The target is an HPr domain-containing protein from Eubacteriales.

Target sequence: MITKKMFSTINEIQQIQRLASVCPEPVGIHSEDGSIIIDAKSYIGMYAIDFRRPVCIVTESKEFHEAIRDIGKTITD

Starting antibody Fv, numbered sequentially along each chain: VH: EVQLVQSGAEVKKPGESLKISCKGSGYTFTDYVIGWVRQMPGKGLEWMGIIEISNSETRYSPSFQGQVTISADKSITTAYLQWSSLKASDTAMYYCARSITGGPPIIFGLWGQGTLVTVSS VL: DIVMTQTPLSSPVTLGQPASISCRSSQSDENNIYDNVVSWLQQRPGQPPRLLIYEVSNRFSGVPDRFSGSGAGTDFTLKISRVEAEDVGVYYCMQTGEFPFTFGGGTKVEIK

Structure prediction before any mutation:
């Protein structure tokens, strides 16, 4: 399952990390072009992603996708 | 009490190995990042690198990449900084520091007392 | 690498008077998410660093309200509204917005 997001604040990224830290399933963040793939639970990994661009949230957790519905802007193209 | 306690001062000769420690207590060790900072005598602070405890992932300053090894032992809540071969220029105070939150951004708010390392022939 | 340039290098201050310390980053080629991750640390003589301010303007727990931080873009300021004897030491800015993390060169605050 994939949700494409655009984030605009550090607080939004912190919310994603917090939710990922308690999610029992893997949560990935993929750069827009797919060249960088990181674990949303990784502090160091979060520095590798360019959040000035949209990113893809990749997880099998339906609960996670619902929890982030209102965090950042969902991109639907 | 949440604290970082570092190993005691060291007096070494050039070419010797050294491993200094930083023991975290009073918190969930695996939730945080530990960083290492050097302060040469009479000088400012220099970031050496960090370890993400949960996954053992490390990141080094370019100035220290290949010069030191950062590691941790989760079972005893301890992070380490080590040299395989010390130089006189490694004489400094070394601090460990923990992030204040369990996520980015990394902000160093909890500091160890420091470990003085003296390397002289 | 982001270079953090502090001014002044030394700030002798009369007890009870304000002090102001400047920090300038070499880049504003910013990740909009991380562009204001600047902290201020205090190092009293013979002591480890102590966090005062994080994310430009947030006062850390237990830090007196005479310490304040401000700034945007590449320019950041730490202010001490009324310097006390215990405020003697060296103050550092630090950016942790991108690797490698970098410190300013330090500003020594002392009572004249």
């Amino acid at each position: 399952m994939i949700t494409k997001k655009m984030f605009s604040t550090i607080n939004e990224i912190q919310q994603i990390q917090r939710l990922a830290s308690v999610c029992p399933e893997p949560v990935g963040i993929h750069s827009e072009d797919g060249s960088i793939i990181i674990d949303a639970k990784s502090y160091i990994g979060m520095y590798a992603i360019d959040f000035r661009r949209p990113v893809c949230i990749v997880t099998e957790s339906k609960e996670f996708h619902e929890a982030i519905r209102d965090i950042g802007k969902t991109i639907t193209d | 009490e949440v604290q970082l306690v570092q190993s005691g001062a060291e007096v070494k000769k050039p070419g010797e190995s050294l491993k200094i420690s930083c023991k975290g207590s009073g918190y969930t060790f695996t939730d945080y990042v530990i960083g290492w900072v050097r302060q040469m005598p009479g000088k400012g602070l220099e970031w050496m690198g960090i370890i993400e405890i949960s996954n053992s992932e490390t990141r080094y300053s370019p100035s220290f990449q290949g010069q030191v090894t950062i590691s941790a032992d989760k079972s005893i809540t301890t992070a380490y900084l080590q040299w395989s071969s010390l130089k006189a220029s490694d004489t400094a105070m070394y601090y460990c520091a923990r992030s204040i939150t369990g996520g980015p951004p990394i902000i160093f708010g909890l500091w160890g007392q420091g470990t003085l390392v003296t390397v002289s022939s | 690498d982001i270079v953090m340039t502090q001014t002044p290098l030394s700030s002798p201050v009369t007890l009870g008077q304000p002090a102001s310390i400047s920090c300038r980053s070499s880049q504003s080629d910013e990740n909009n998410i991380y562009d204001n991750v600047v902290s201020w640390l205090q190092q009293r003589p013979g002591q480890p660093p102590r966090l005062l301010i994080y994310e430009v303007s947030n006062r850390f727990s237990g830090v007196p309200d005479r310490f304040s931080g401000s700034g945007a873009g590449t320019d950041f300021t730490l202010k001490i509204s009324r310097v006390e004897a215990e405020d003697v030491g060296v103050y550092y800015c630090m950016q942790t917005g991108e690797f490698p993390f970098t410190f300013g060169g330090g500003t020594k605050v002392e009572i004249k």

Nothing here is measured experimentally: structures and binding effects alike are computational predictions.

## Candidate 1

The substitutions are D to N at position H:31 and T to S at position H:101 (H: and L: mark the antibody's heavy and light chains; target residues have no prefix). As I read the prediction, the pair is a non-event for binding.

H:31 hydrogen-bonds to Y43 through its backbone, which either residue can supply. H:S101 adds another backbone bond to Y43 without apparent benefit, so the starting design stays.

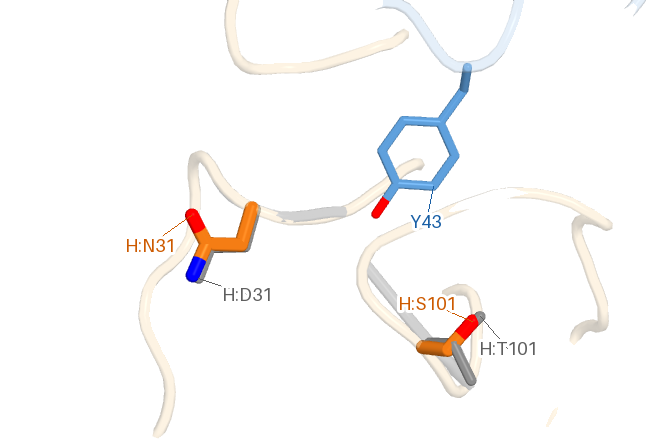
D to N at H:31 and T to S at H:101 beside Y43, with old side chains gray, new ones orange and target residues blue. The close-ups each come from a single predicted structure, whose polar contacts are dashed; only those that persist from model to model count as bonds in the text.

## Candidate 2

With G to E at position H:102 and N to F at position L:32, predicted affinity stays put.

H:102 keeps its backbone bond to Y43. The new phenylalanine rests against S8, F51 and R52, but neighboring L:I33 loses S8, so some contact may simply be changing hands. Neither substitution is kept.

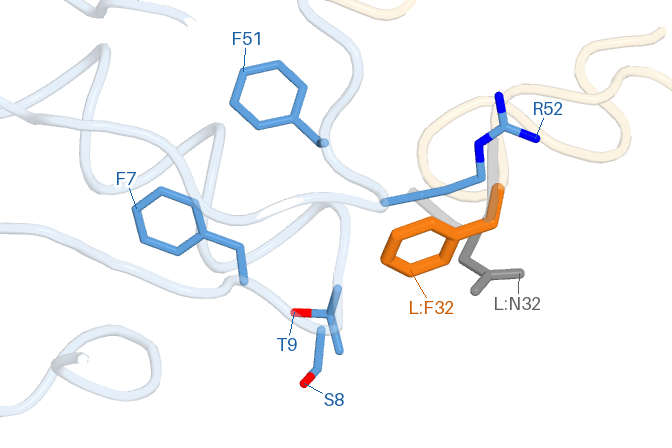
N to F at L:32, with S8, F51 and R52.

## Candidate 3

For Y to F at position H:32 with I to R at position H:50, the affinity forecast is a steep decline from the best design so far.

Originally H:Y32 only grazes Y43, while H:I50 lies against I44. The candidate cannot be placed reliably on the target, so its contacts are unknown. A charge beside hydrophobic I44 is a plausible but unproven cause. Both substitutions are dropped.

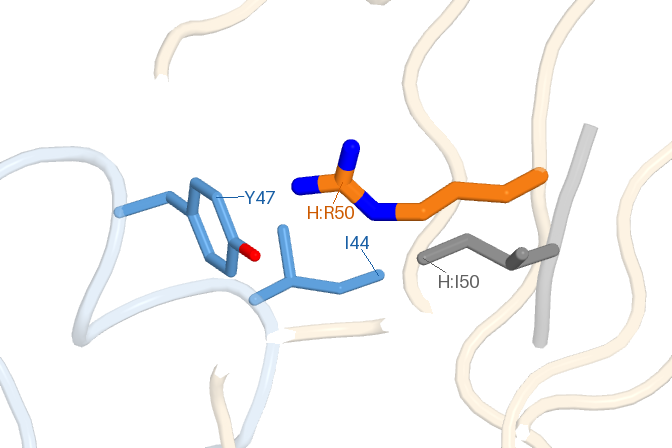
I to R at H:50, with I44 and Y47.

## Candidate 4

Applied together, F to L at position H:108 and Y to W at position L:34 are predicted to benefit binding.

H:108 has no lasting target contact in either form. In CDR-L1, the first light-chain binding loop, tyrosine touches I10, whereas tryptophan reaches M46 and Y47. Its larger ring may suit these nonpolar helix side chains, though an indirect effect of H:L108 remains possible. Both substitutions carry forward.

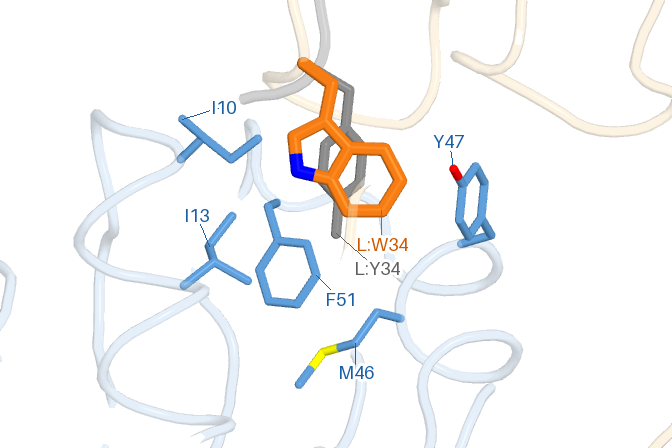
Y to W at L:34, with I10, M46 and Y47.

## Candidate 5

Next comes E to D at position L:30; modelled binding holds steady.

Neither acid engages the target consistently, so shortening the side chain presumably has little to disturb. Glutamate stays.

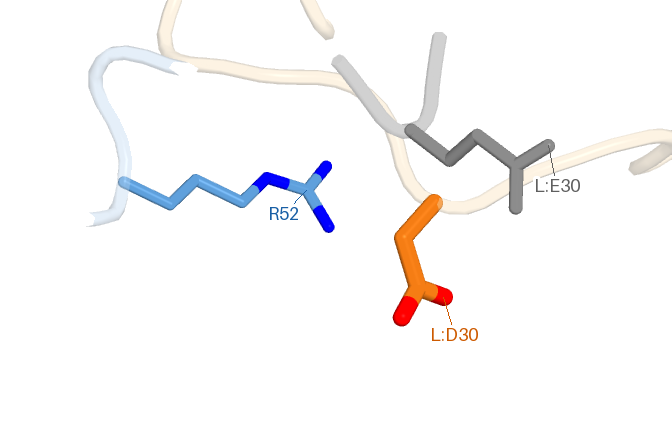
E to D at L:30, with R52.

## Candidate 6

The way I see the prediction, E to R at position H:57 with W to Y at position L:34 is a loss for binding.

Arginine preserves the hydrogen bond to S42. Tyrosine still meets M46 and Y47 and even bonds to the M46 backbone, while H:E52 loses its packing against I44. The contacts do not clearly explain the loss; either the charge reversal or the smaller ring could matter. Neither is kept.

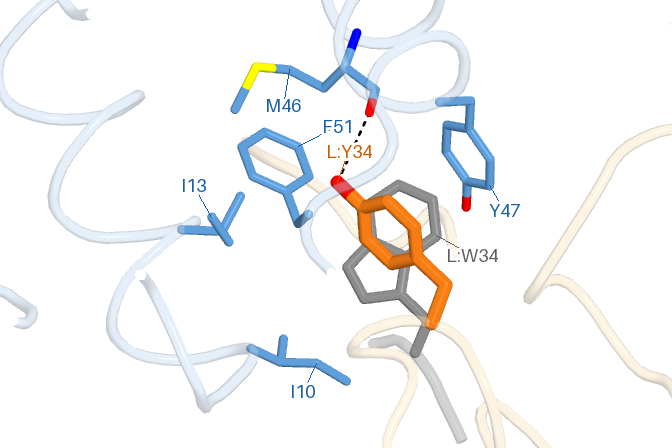
W to Y at L:34, with M46, Y47 and F51.

## Candidate 7

Given E to M at position H:52 and G to F at position H:103, affinity is expected to decrease sharply.

H:E52, in CDR-H2, hydrogen-bonds to S42 and to the backbone of Y43 and I44, where a helix begins. Carboxylates suit the exposed amide groups at such helix ends. Methionine makes none of these bonds, which may outweigh the new contacts of H:F103 with Q14 and R18, although losing glycine could also hurt. The pair is discarded.

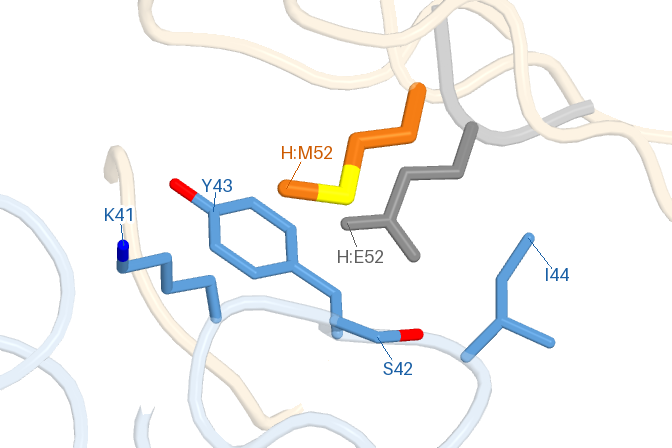
E to M at H:52, with S42, Y43 and I44.

## Candidate 8

For T to V at position H:58 with D to Y at position L:29, computed affinity shows no real departure from the best design so far.

Both sites are peripheral here: H:58 skims I44 either way, and L:29 gives up only a faint touch on R52. Elsewhere, H:G103 gains a backbone bond to Y43 as H:E57 loses its bond to S42. Neither substitution is retained.

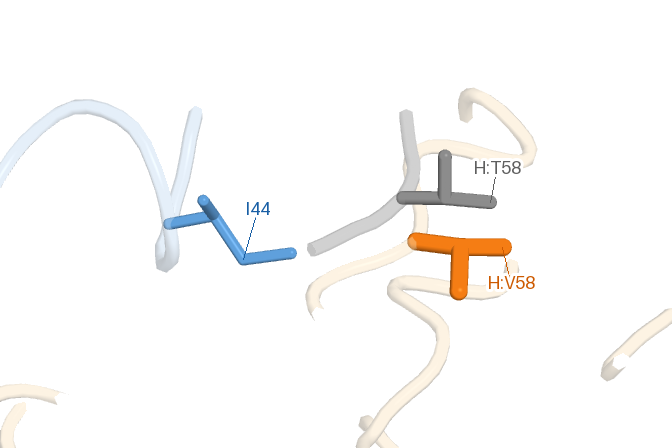
T to V at H:58, with I44.

## Candidate 9

Applied to this binder, G to P at position H:102 is predicted to be beneficial for binding.

This CDR-H3 position loses its backbone hydrogen bond to Y43, while H:P104 gains contact with that tyrosine. Glycine is flexible and proline constrained, so the loop may now be held closer to its bound shape, repaying the lost bond. H:P102 carries forward.

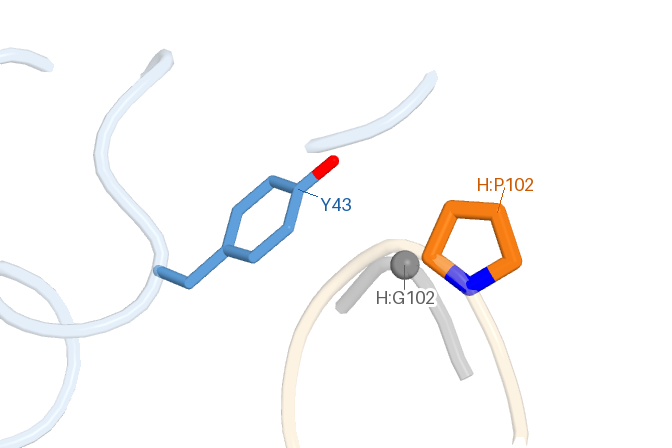
G to P at H:102, with Y43.

## Candidate 10

This candidate has F to M at position L:99; binding holds steady, according to the model.

Methionine covers I44 and Y47 just as phenylalanine does, suggesting that this CDR-L3 site needs hydrophobic bulk more than an aromatic ring. Phenylalanine stays.

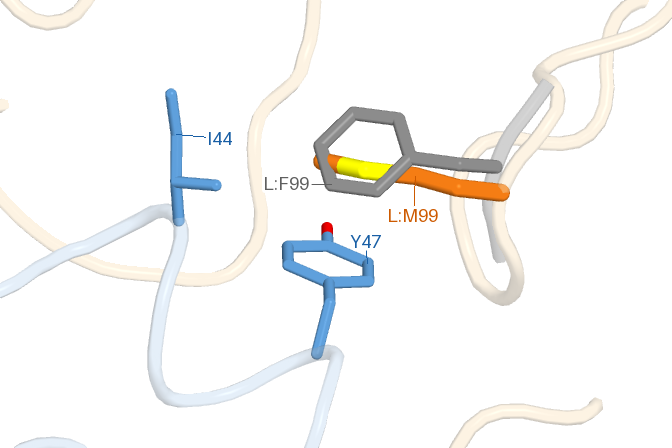
F to M at L:99, with I44 and Y47.

## Candidate 11

As I read it, G to L at position H:103 with W to Y at position L:34 is a large predicted loss for binding.

In the best design so far, L:W34 spans I10, I13, M46 and F51; tyrosine reaches only the isoleucines. H:L103 picks up R18, while H:P105 loses Q14. Reduced hydrophobic coverage and added bulk at H:103 are both plausible causes. Neither substitution survives.

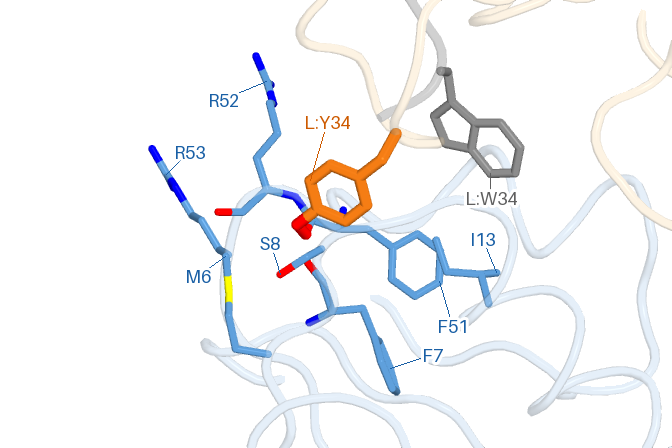
W to Y at L:34, with I13 and F51.

## Candidate 12

With D to W at position H:31 and E to F at position H:52, predicted affinity falls steeply.

No trustworthy bound arrangement emerges, leaving only inference. Tryptophan could in principle retain the backbone bond from H:31 to Y43, but phenylalanine cannot reproduce the glutamate's hydrogen bonds to S42, Y43 and I44. Both are dropped.

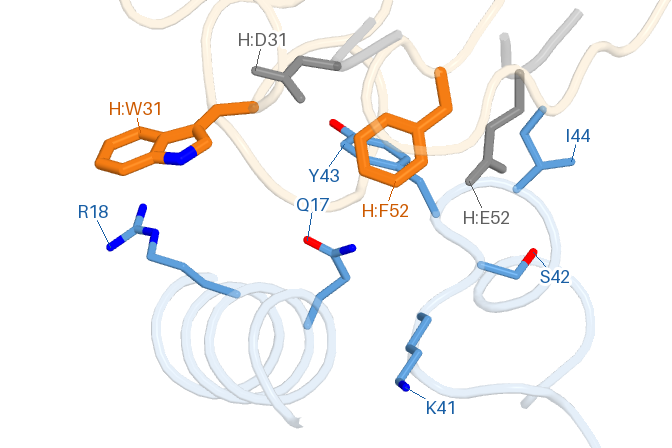
E to F at H:52 and D to W at H:31, with S42, Y43 and I44.

## Candidate 13

The affinity forecast for P to Y at position H:105 is a decline from the best design so far.

Proline sits against I10 and Q14; tyrosine keeps I10 but trades Q14 for Y47. Next door, H:P104 loses its backbone bond to Q14 and its contact with Q17, meeting I10 and I13 instead. The proline therefore seems to help position the loop along this helix, and it stays.

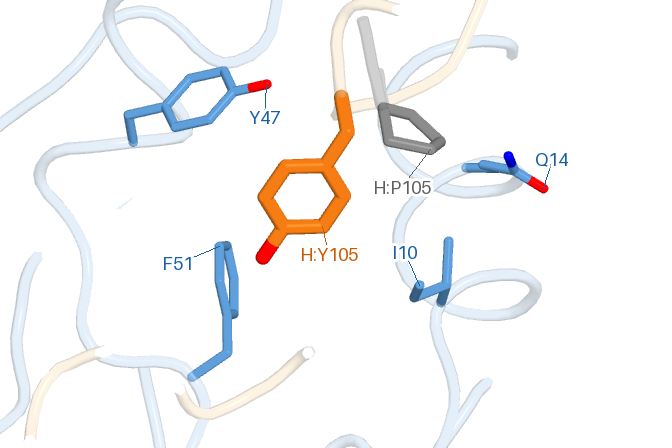
P to Y at H:105, with I10, Q14 and Y47.

## Candidate 14

Together, E to K at position H:52 and P to N at position H:104 are predicted to be highly detrimental to binding.

Lysine touches Y43 but forfeits the glutamate's hydrogen bonds, and H:D31 and H:V33 both lose hold of Y43. Asparagine adds bonds to Q17 and the Y43 backbone. Disruption around H:52 looks the likelier cause, though it is not isolated. The pair is set aside.

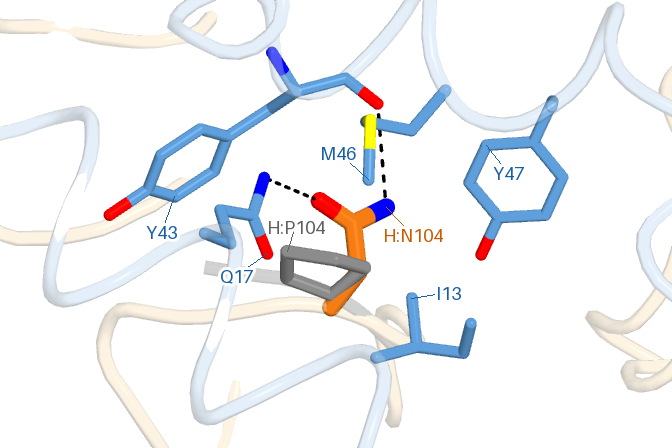
P to N at H:104, with Q17, Y43 and M46.

## Candidate 15

Judging by the prediction, D to S at position H:31 with I to W at position H:50 is a heavy loss for binding.

Serine preserves the backbone bond to Y43. Tryptophan contacts Y43 and I44, but H:E52, H:E57 and L:F99 all stop packing against I44. The large ring may be crowding out its neighbors. Neither substitution is kept.

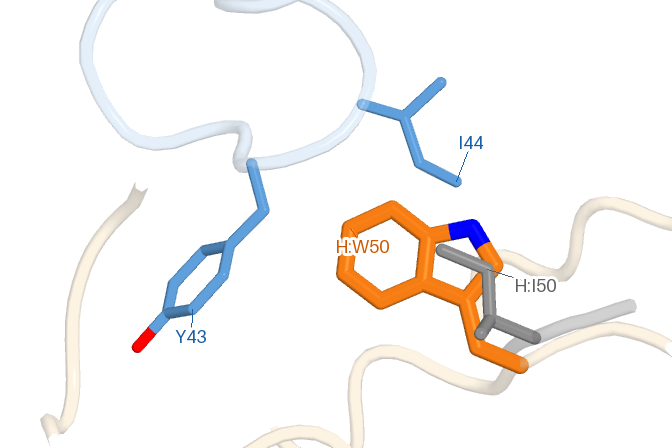
I to W at H:50, with Y43 and I44.

## Candidate 16

With P to V at position H:104 and I to P at position L:33, affinity is expected to increase.

Valine keeps the proline's contacts with Q14, Q17, Y43 and M46, adding a backbone hydrogen bond to Q17 and packing against Y47. Its free backbone NH and branched nonpolar side chain may suit a site touching both helices. L:P33 retains S8, T9, I13 and F51 but loses I10, and H:E52 gives up its bond to S42. Both substitutions carry forward.

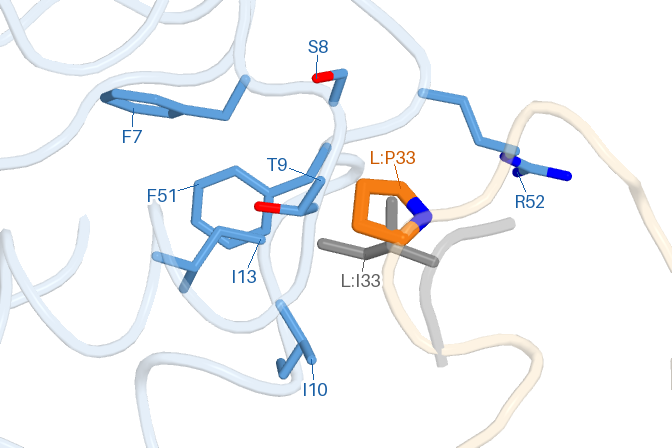
I to P at L:33, with S8, T9, I10, I13 and F51.

## Candidate 17

The variant with P to I at position L:33 and T to S at position L:96 is predicted to associate about as readily as the best design so far.

Isoleucine regains I10, and serine keeps the backbone bond to Y47. Undoing L:P33 at no evident cost points to H:V104 as the source of the previous gain, unless L:S96 masks a difference. Neither substitution is adopted.

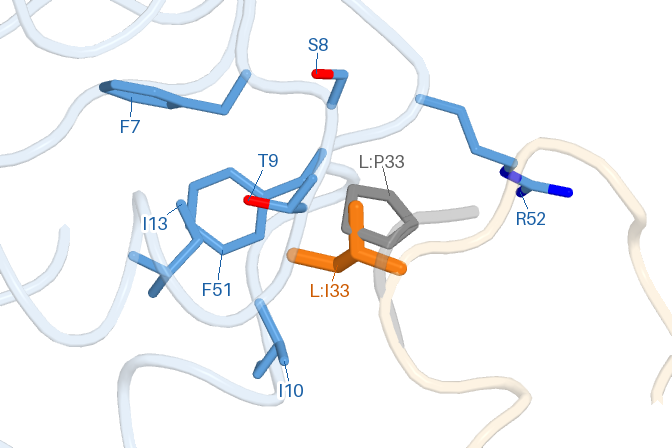
P to I at L:33, with S8, T9, I10, I13 and F51.

## Candidate 18

Here the substitution is R to L at position H:59; modelled binding holds steady.

Both side chains lean on I44, suggesting that this contact does not depend on charge. Arginine stays.

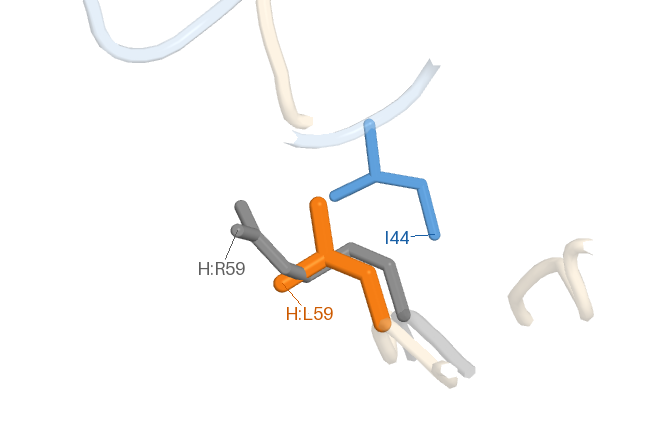
R to L at H:59, with I44.

## What the target wants

The best design overall is candidate 16, predicted to bind far better than the start, with a confidently modelled interface. It differs from the start by carrying H:P102, H:V104, H:L108, L:P33 and L:W34.

Final sequence: VH: EVQLVQSGAEVKKPGESLKISCKGSGYTFTDYVIGWVRQMPGKGLEWMGIIEISNSETRYSPSFQGQVTISADKSITTAYLQWSSLKASDTAMYYCARSITPGVPIILGLWGQGTLVTVSS VL: DIVMTQTPLSSPVTLGQPASISCRSSQSDENNPWDNVVSWLQQRPGQPPRLLIYEVSNRFSGVPDRFSGSGAGTDFTLKISRVEAEDVGVYYCMQTGEFPFTFGGGTKVEIK

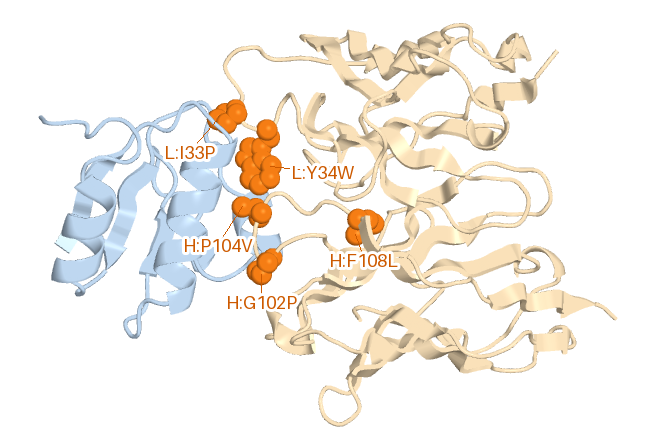
The final complex, with the target pale blue, the binder pale orange and side chains that differ from the start as orange spheres.

The predictions favor a polar anchor beside closely fitted hydrophobic contacts. The anchor appears to be H:E52, bonding to the backbone of Y43 and I44. Nearby, a medium-sized nonpolar residue at H:50 suits I44, and either phenylalanine or methionine at L:99 covers I44 and Y47. H:I106, L:T96 and L:F101 also hold Y47.

In CDR-H3, single substitutions support proline at H:102 and H:105, while less direct evidence favors valine at H:104, between Q17 and the Y43 to Y47 helix. In CDR-L1, tryptophan at L:34 appears to suit the patch formed by I10, I13, M46, Y47 and F51, and L:33 accepts proline or isoleucine.

The predictions argue against replacing H:E52, putting arginine or tryptophan at H:50, or giving H:103 a bulky side chain. Each accompanies large losses in predicted binding, though always alongside another substitution. Added contacts alone promise little; the favored designs keep the anchor's backbone bonds and cover the hydrophobic surface without crowding it.